# Side-chain substitutions in a minibinder against a Crp/Fnr family regulator

A binder for this site must cover aliphatic and aromatic side chains while accommodating the charged and amide groups that lie among them. Burying nonpolar surface is generally favorable, but a polar group taken out of water needs a new partner. The target is a Crp/Fnr family transcriptional regulator from Cyanobacteriota, and the binder is a helical miniprotein of 91 residues.

Target sequence: MTEELLNVTAQPQDVLAKLRENEVFVVNSRRKNGLIIYKAHHAEFAGPGAVVGSIFDTDVTAILPVGDWSIVPPQSAAERQRAYLMRRQWLKLFKNVTEKVDPLQRVQTILNQFENWFDAETVNLLPDRAIAHLVGVLPMTVREVRRKGEW

Starting binder: SDEELKELLKKMDLEAFIEYLKKLIRKYKGNNKKLKKEADKLKKIVEETEIEEEKEEKMIALTNAVILAAMMPGMTADEIIKSLEDFAKEN

Predicted structure:
């Protein structure tokens, strides 16, 4: 088996095309990585071990890799099922964040969580728009929180 | 020690590993940041241990489920354990 078939690190535009063709991938469970998946009015994050594609992402419009990203096709039905469950857990994390009424608290919470999961340098490279779409706030709110440096 | 844990991990079945994770969650009750840190460390030790590939993948998935649950705002130790148990049952 070639390493390209087992460990697909293709260009984002190629991955987007495959997602639109209903192909399924799993975010590498062993790396500090993930994929921001843009949709019409929001974005979702698929972190390590989470499935990308299938019923979750029929409406994908764009993707943004995070960190040392790597996605691979699932190698078994069991791996696919685990990846579906992990995607639901990542969705639950963002649901819990968006239940906060205060947009500043949403941004502070997700920046803190991402720094704990990745590192500060990786988080600093994320566009304000990406974070805004993830937690349902304006990009200016994200910029203000980052400018103050308080989270 | 890490070497003692590696030897133990080689001998554990998945049910024993789930119980190990529950003990870890209880040990750090009230301190989810510390729990996440220790679970990250455990994950690396699992990756460094010579374990059958399918078992290793399941152990990593279970550990990731704990890490993610520990990141959720307001999660208690009991809720993290419930999340782990639900994840394990569906696998």
């Amino acid at each position: 088996m070639t390493e390209e078939l087992l460990n697909v690190t293709a260009q984002p535009q190629d991955v987007l095309a495959k997602l639109r063709e209903n192909e399924v991938f799993v975010v590498n469970s062993r790396r500090k990585n993930g994929l921001i998946i843009y949709k019409a009015h929001h974005a979702e994050f698929a972190g390590p071990g989470a499935v990308v594609g299938s019923i979750f992402d029929t409406d994908v419009t764009a993707i943004l890799p995070v960190g040392d990203w790597s996605i691979v096709p699932p190698q078994s039905a069991a791996e696919r099922q685990r990846a579906y469950l992990m995607r639901r857990q990542w969705l639950k994390l963002f649901k819990n964040v968006t239940e906060k009424v205060d947009p500043l608290q949403r941004v502070q919470t997700i920046l803190n969580q991402f720094e704990n999961w990745f590192d500060a340098e990786t988080v600093n490279l994320l566009p304000d728009r990406a974070i805004a779409h993830l937690v349902g706030v304006l990009p200016m709110t994200v910029r203000e929180v980052r400018r103050k440096g308080e989270w | 020690s890490d070497e003692e844990l590696k030897e133990l991990l080689k001998k554990m079945d998945l049910e024993a590993f789930i119980e190990y994770l529950k003990k870890l969650i209880r040990k750090y009750k009230g301190n989810n940041k510390k729990l996440k840190k220790e679970a990250d460390k455990l994950k690396k030790i699992v990756e460094e241990t010579e374990i059958e590939e399918e078992k290793e993948e399941k152990m990593i998935a279970l550990t990731n489920a704990v890490i993610l649950a520990a990141m959720m705002p307001g999660m208690t130790a009991d809720e993290i354990i419930k999340s782990l148990e639900d994840f394990a049952k569906e696998n």

All structures and rankings here come from computed predictions, not from measurements. Each trial modifies the template, meaning the best design so far, and is judged against it.

## 1. Leu68Phe

Leu68Phe is predicted to weaken binding greatly. In the template, Leu68 of binder helix 4 rests against the target's Gln89, Trp90 and Leu93. The variant cannot be placed reliably on the target, so its contacts are unknown, but a rigid aromatic ring may be too bulky for this space.

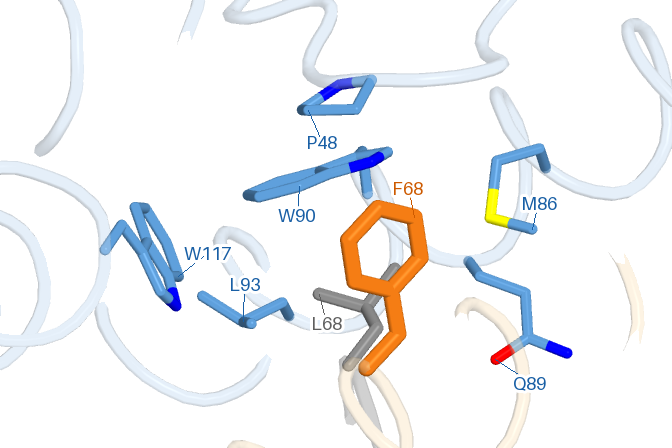
Leu68Phe, with the old side chain in gray, the new one in orange, and target residues including Gln89, Trp90 and Leu93 in blue. Only one of the repeated predictions is pictured each time, with dashes for its possible hydrogen bonds; the discussion ignores those that don't recur across predictions.

## 2. Lys36Glu

Lys36Glu ranks far better and becomes the template. Lys36, in binder helix 3, hydrogen-bonds to the backbone of target Asn116 and lies against that residue and Trp117. Glutamate also bonds to Asn116 and touches Trp117. Nearby, binder Lys33 gains a hydrogen bond to target Asn112, while binder Asp40 forms a salt bridge with target Lys32 and meets Trp117. The helix appears to sit better, which could reflect either the arrival of glutamate or the removal of lysine.

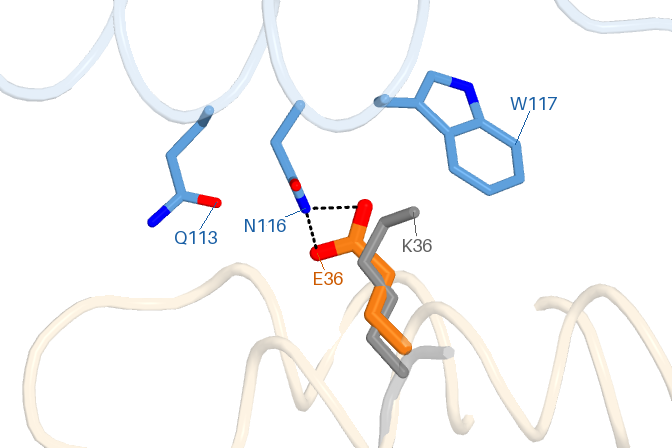
Lys36Glu beside target Gln113, Asn116 and Trp117.

## 3. Ala61Leu

With Ala61Leu, the design is far less likely to bind, by the model. Ala61 of binder helix 4 only grazes target Arg82 and Met86, and no dependable arrangement emerges for the leucine variant. Light contact need not imply spare room: alanine may allow a close approach that leucine obstructs.

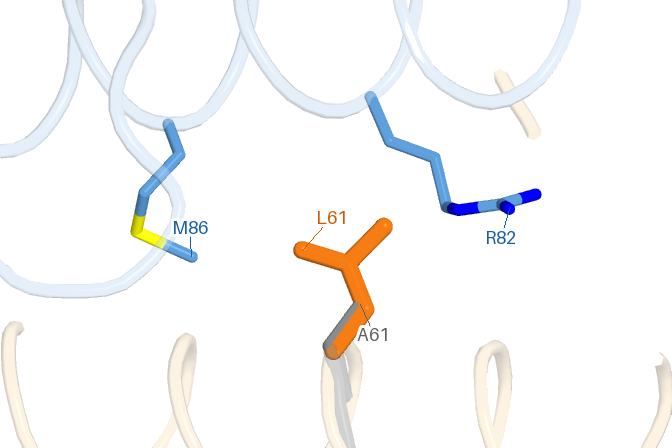
Ala61Leu, laid onto the earlier design's pose, with target Arg82 and Met86.

## 4. Lys58Leu/Ile60Val

Lys58Leu/Ile60Val is far inferior by the score. On binder helix 4, Leu58 settles against target Arg82 and Met86, where lysine only brushed Arg82, but Val60 gives up most of isoleucine's contact with target Ser29 and Arg30. Binder Glu56 gains packing against Arg30, while Glu57 loses its salt bridge there. The links from binder Glu36 to target Asn116 and from binder Asp40 to target Trp117 also disappear. Poorer coverage of the target loop is a plausible cause, although neither substitution is tested alone.

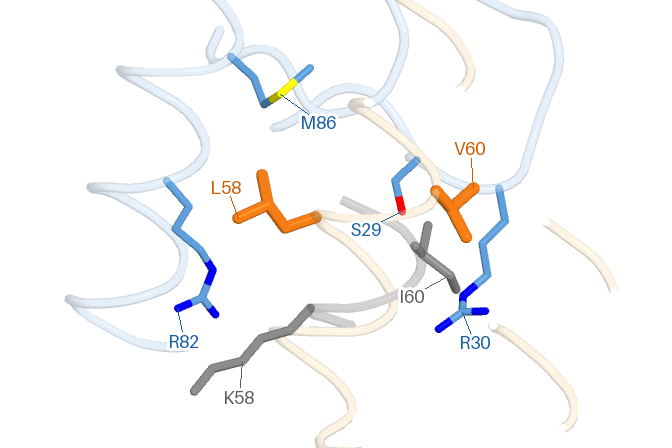
Lys58Leu/Ile60Val with target Ser29, Arg30, Arg82 and Met86.

## 5. Phe87Met

Phe87Met ranks worse. Phe87 of binder helix 5 covers target Leu85 and Met86, and methionine reaches these as well as Arg82. Despite some added packing elsewhere, binder Glu54 loses its salt bridge to target Arg82, and helix 3 loses contacts with target Asn116 and Trp117. A flexible chain may position the binder less well than a broad ring.

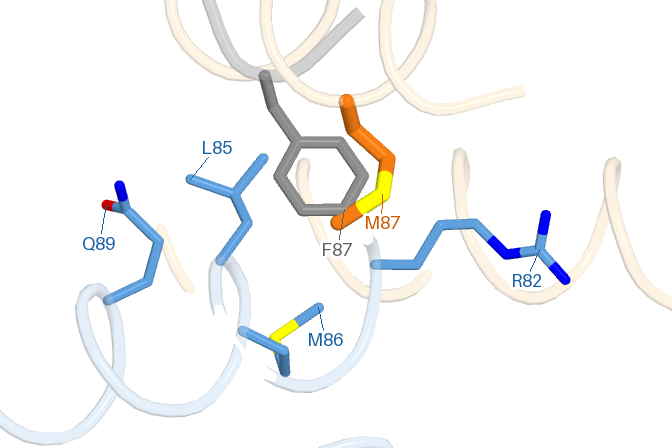
Phe87Met among target Arg82, Leu85, Met86 and Gln89.

## 6. Glu47Asp/Asn91Met

Glu47Asp/Asn91Met is predicted to strengthen binding, and both substitutions enter the template. In binder helix 3, Asp47 keeps glutamate's packing against target Arg30 and adds a salt bridge to it. At the binder's C-terminus, Met91 lies against target Arg82, as asparagine did. The shorter acid may place its charge better, and methionine may suit the aliphatic stem of arginine, but their contributions cannot be separated.

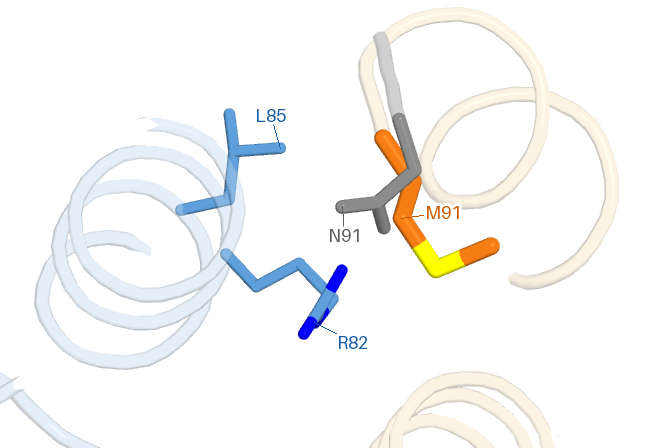
Asn91Met near target Arg82 and Leu85.

## 7. Glu56Lys

Glu56Lys leaves the ranking essentially unchanged and is not retained. The salt bridge from this helix 4 position to target Arg30 gives way to a marginal contact. Binder Glu53 pairs with Arg30 instead, while binder Glu57 switches from Arg30 to target Arg82. Neighboring acids seem able to compensate for the charge reversal.

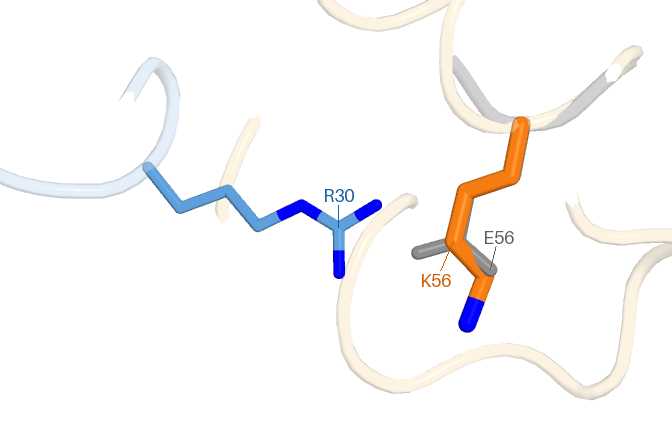
Glu56Lys and target Arg30.

## 8. Glu36Gly

Glu36Gly scores about level with the template, which keeps glutamate. Glycine makes no persistent target contact, giving up the hydrogen bond to target Asn116 and the packing against Trp117. Binder Lys33 and Lys37 also lose hydrogen bonds, while binder Pro73 gains contact with target Lys100. Since glutamate is dispensable here, the gain in trial 2 probably owes more to removing lysine.

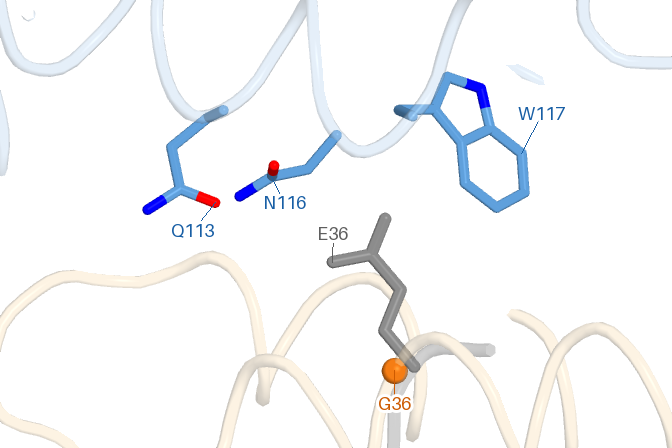
Glu36Gly with target Gln113, Asn116 and Trp117.

## 9. Lys37Tyr/Glu90Met

Lys37Tyr/Glu90Met has no appreciable effect on predicted binding and is set aside. Lys37 of binder helix 3 hydrogen-bonds to target Asn116, whereas tyrosine finds no stable partner. In helix 5, Met90 preserves glutamate's contact with target Leu85 and adds a bond from its backbone to target Gln81. Either both positions are tolerant or their effects cancel.

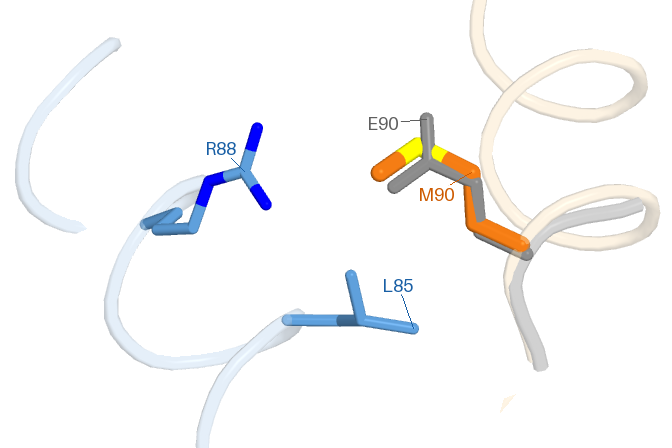
Glu90Met beside target Leu85 and Arg88.

## 10. Ala61Ser/Phe87Arg

Ala61Ser/Phe87Arg ranks far worse. Binder Ser61, like alanine, scarcely reaches target Arg82 and Met86. Binder Arg87 stays against target Leu85 and hydrogen-bonds to Gln89, but lacks the ring's contact with Met86. Helix 3 also loses contacts with target Asn116 and Trp117. Placing a cation on a nonpolar patch flanked by arginines is probably costly, though a poorly solvated serine hydroxyl could contribute.

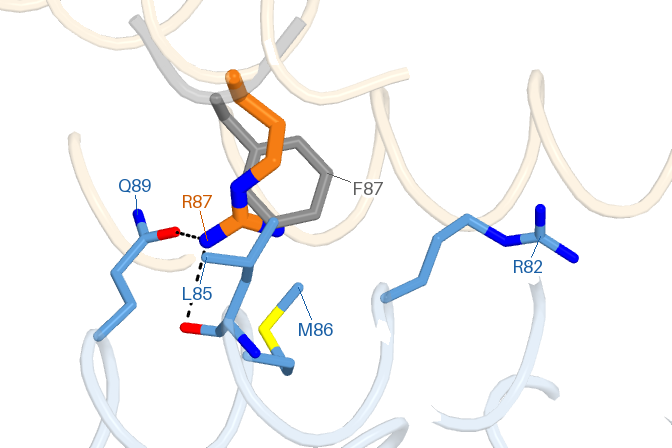
Phe87Arg with target Arg82, Leu85, Met86 and Gln89.

## 11. Met72Tyr

The Met72Tyr variant is about as likely to bind as the template, by the model, so methionine stays. Met72 lies in a binder loop against target Lys92 and Leu93. Tyrosine keeps these contacts, reaches target Asn96 and hydrogen-bonds to the backbone of Gln89 and Leu93. The contacts do not explain why these additions bring no benefit.

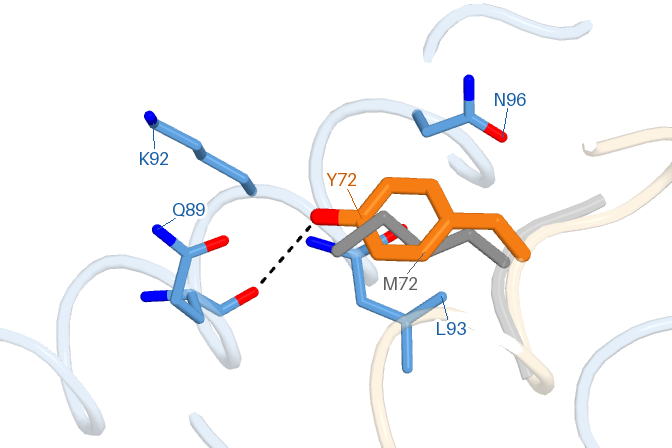
Met72Tyr alongside target Gln89, Lys92, Leu93 and Asn96.

## 12. Leu68Tyr

Leu68Tyr is inferior by the score. Tyrosine retains leucine's contact with target Trp90 but leaves Gln89 and Leu93 for Pro48, Met86 and Trp117, bonding to the Pro48 backbone. Binder helix 3 meanwhile loses contacts with target Asn116 and Trp117. As with phenylalanine, the ring seems hard to accommodate, although the hydroxyl's bond may offset part of the cost.

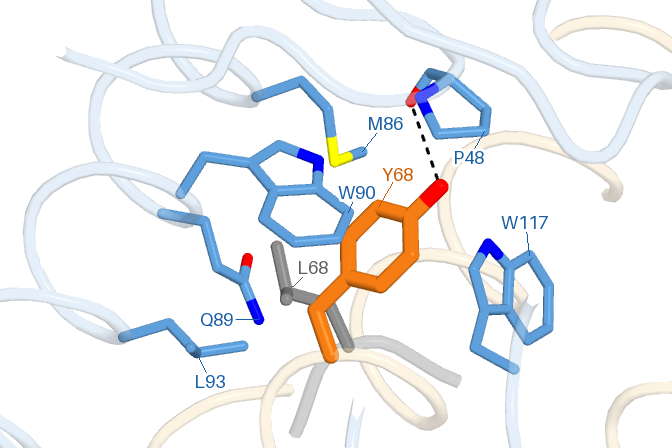
Leu68Tyr among target residues including Pro48, Met86, Trp90 and Trp117.

## 13. Met72Ile

Met72Ile ranks alongside the template and is not adopted. Isoleucine maintains methionine's packing against target Lys92 and Leu93 and extends it to Asn96. Together with the tyrosine result, this suggests that the loop position accepts hydrophobic side chains of quite different shapes.

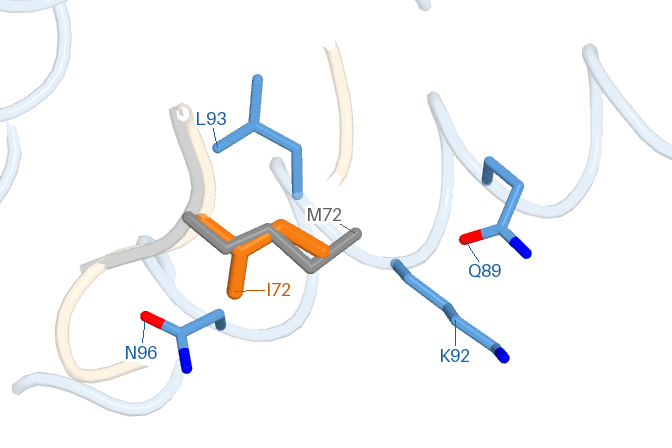
Met72Ile with target Gln89, Lys92, Leu93 and Asn96.

## 14. Glu56Gln/Asn64Asp

Glu56Gln/Asn64Asp is neutral by the score, and the template stands. In binder helix 4, Gln56 replaces the salt bridge to target Arg30 with a hydrogen bond. Asp64 loses asparagine's bond to the backbone of target Ser29 and lies against Met86. New packing by binder Pro73 and Phe87 may balance the contacts that helix 3 loses with target Asn116 and Trp117.

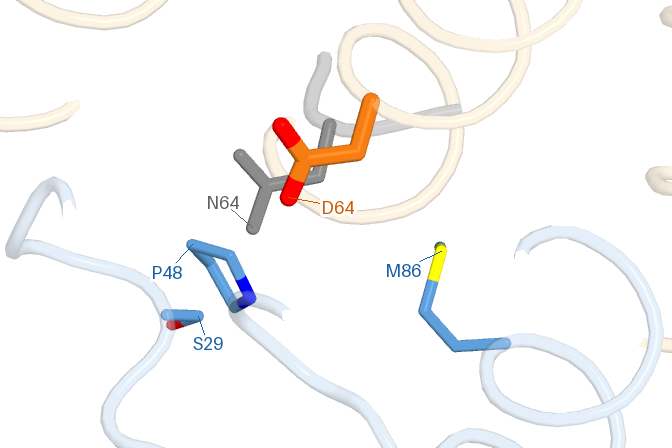
Asn64Asp near target Ser29, Pro48 and Met86.

## 15. Lys58Asp

Lys58Asp is predicted neither to strengthen nor to weaken binding, and is not kept. Aspartate forms a salt bridge with target Arg82, which lysine hardly reached, and binder Glu57 and Ala61 also gain contact with that arginine. Binder Glu36, however, parts from target Asn116 and Trp117. The new ion pair may do little more than repay these losses and its own desolvation.

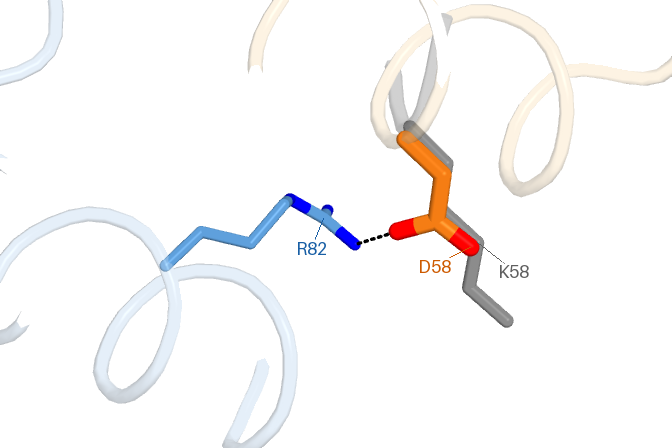
Lys58Asp and target Arg82.

## 16. Glu90Arg

Glu90Arg makes little difference to the ranking, so glutamate remains. Arginine still rests on target Leu85 but brings its positive charge near target Arg88, and binder Lys37 loses its bond to the backbone of target Asn116. Water may screen the repulsion at this position near the binder's end.

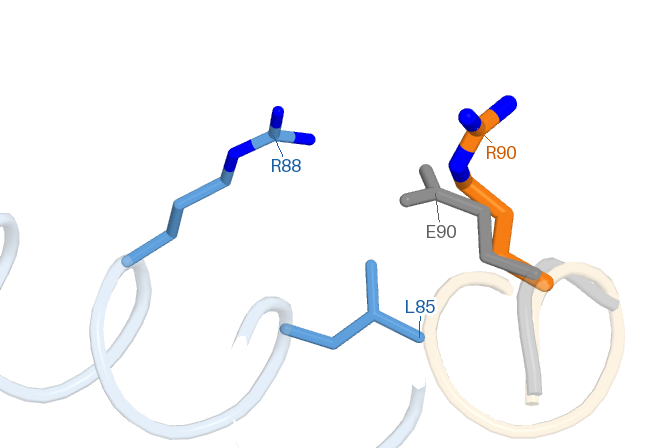
Glu90Arg beside target Leu85 and Arg88.

## 17. Leu68Val

Leu68Val is superior by the score and is carried forward. Valine keeps leucine's contacts with target Gln89 and Trp90, exchanging Leu93 for Met86. The backbone of binder Ala65 now bonds to target Gln89, and binder Asn64 and Pro73 meet target Met86 and Val97, respectively, though binder Lys33 leaves target Asn116. A smaller side chain plausibly lets helix 4 settle closer, consistent with the penalties for both aromatic replacements.

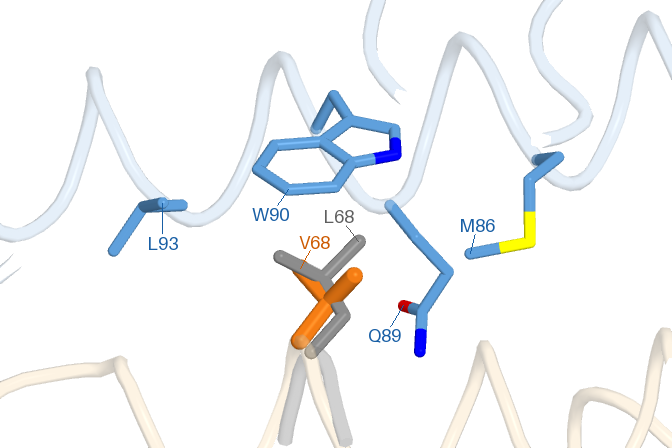
Leu68Val with target Met86, Gln89, Trp90 and Leu93.

## 18. Glu90Leu

Glu90Leu leaves predicted binding much the same and is not adopted. In this template, binder Glu90 touches target Leu85, bonds through its backbone to Gln81 and forms a salt bridge with Arg88. Leucine loses only the salt bridge, which therefore seems to contribute little, in agreement with the methionine and arginine variants.

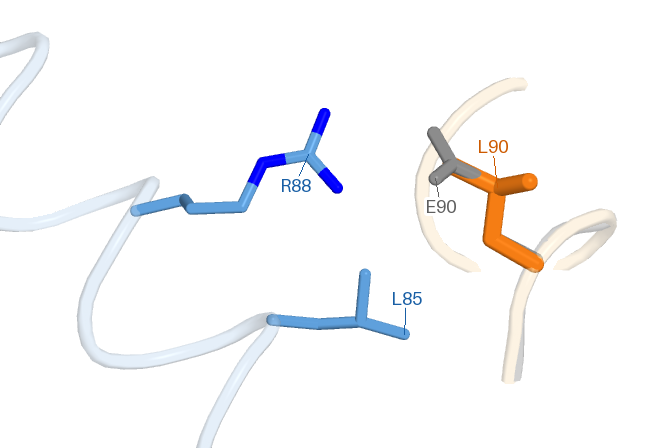
Glu90Leu near target Leu85 and Arg88.

## The highest-ranked design and the preferences of the site

The best design carries Lys36Glu/Glu47Asp/Leu68Val/Asn91Met. It ranks far better than the starting binder, and its interface is predicted with confidence.

Final binder: SDEELKELLKKMDLEAFIEYLKKLIRKYKGNNKKLEKEADKLKKIVDETEIEEEKEEKMIALTNAVIVAAMMPGMTADEIIKSLEDFAKEM

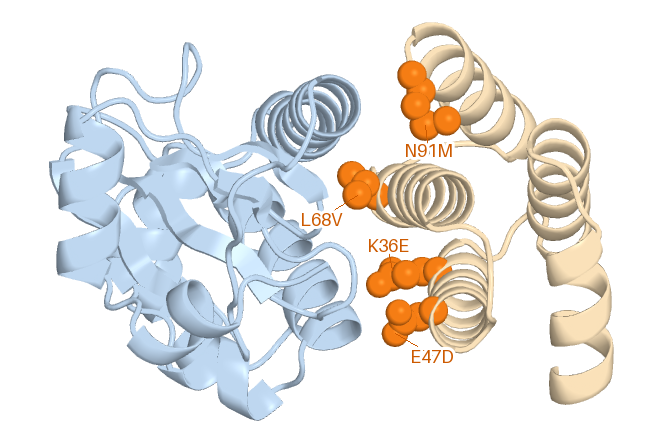
The whole final complex, with the target in pale blue, the binder in pale orange, and side chains that differ from the start as orange spheres.

The predictions favor a closely fitted nonpolar center. At binder position 68, facing target Met86, Gln89 and Trp90, valine outranks leucine, and aromatic rings are penalized. Position 61 does best as alanine, and position 87 as phenylalanine over target Leu85 and Met86. Binder Ile60 appears worth keeping against target Ser29 and Arg30, on the evidence of a paired substitution. Binder Ile67 and Met71 cover target Trp117 but remain untested.

Around this center, the favored design offers acids to target Arg30, Lys32 and Arg82, and binder Asp47 and Met91 are beneficial when introduced together. Position 36 accepts glutamate or glycine, whereas lysine is disfavored. Positions 56, 72 and 90 tolerate varied side chains, and an added hydrogen bond or salt bridge does not reliably raise the ranking. Above all, the predictions favor avoiding extra bulk at binder positions 61 and 68, loss of the ring at 87, and lysine at 36.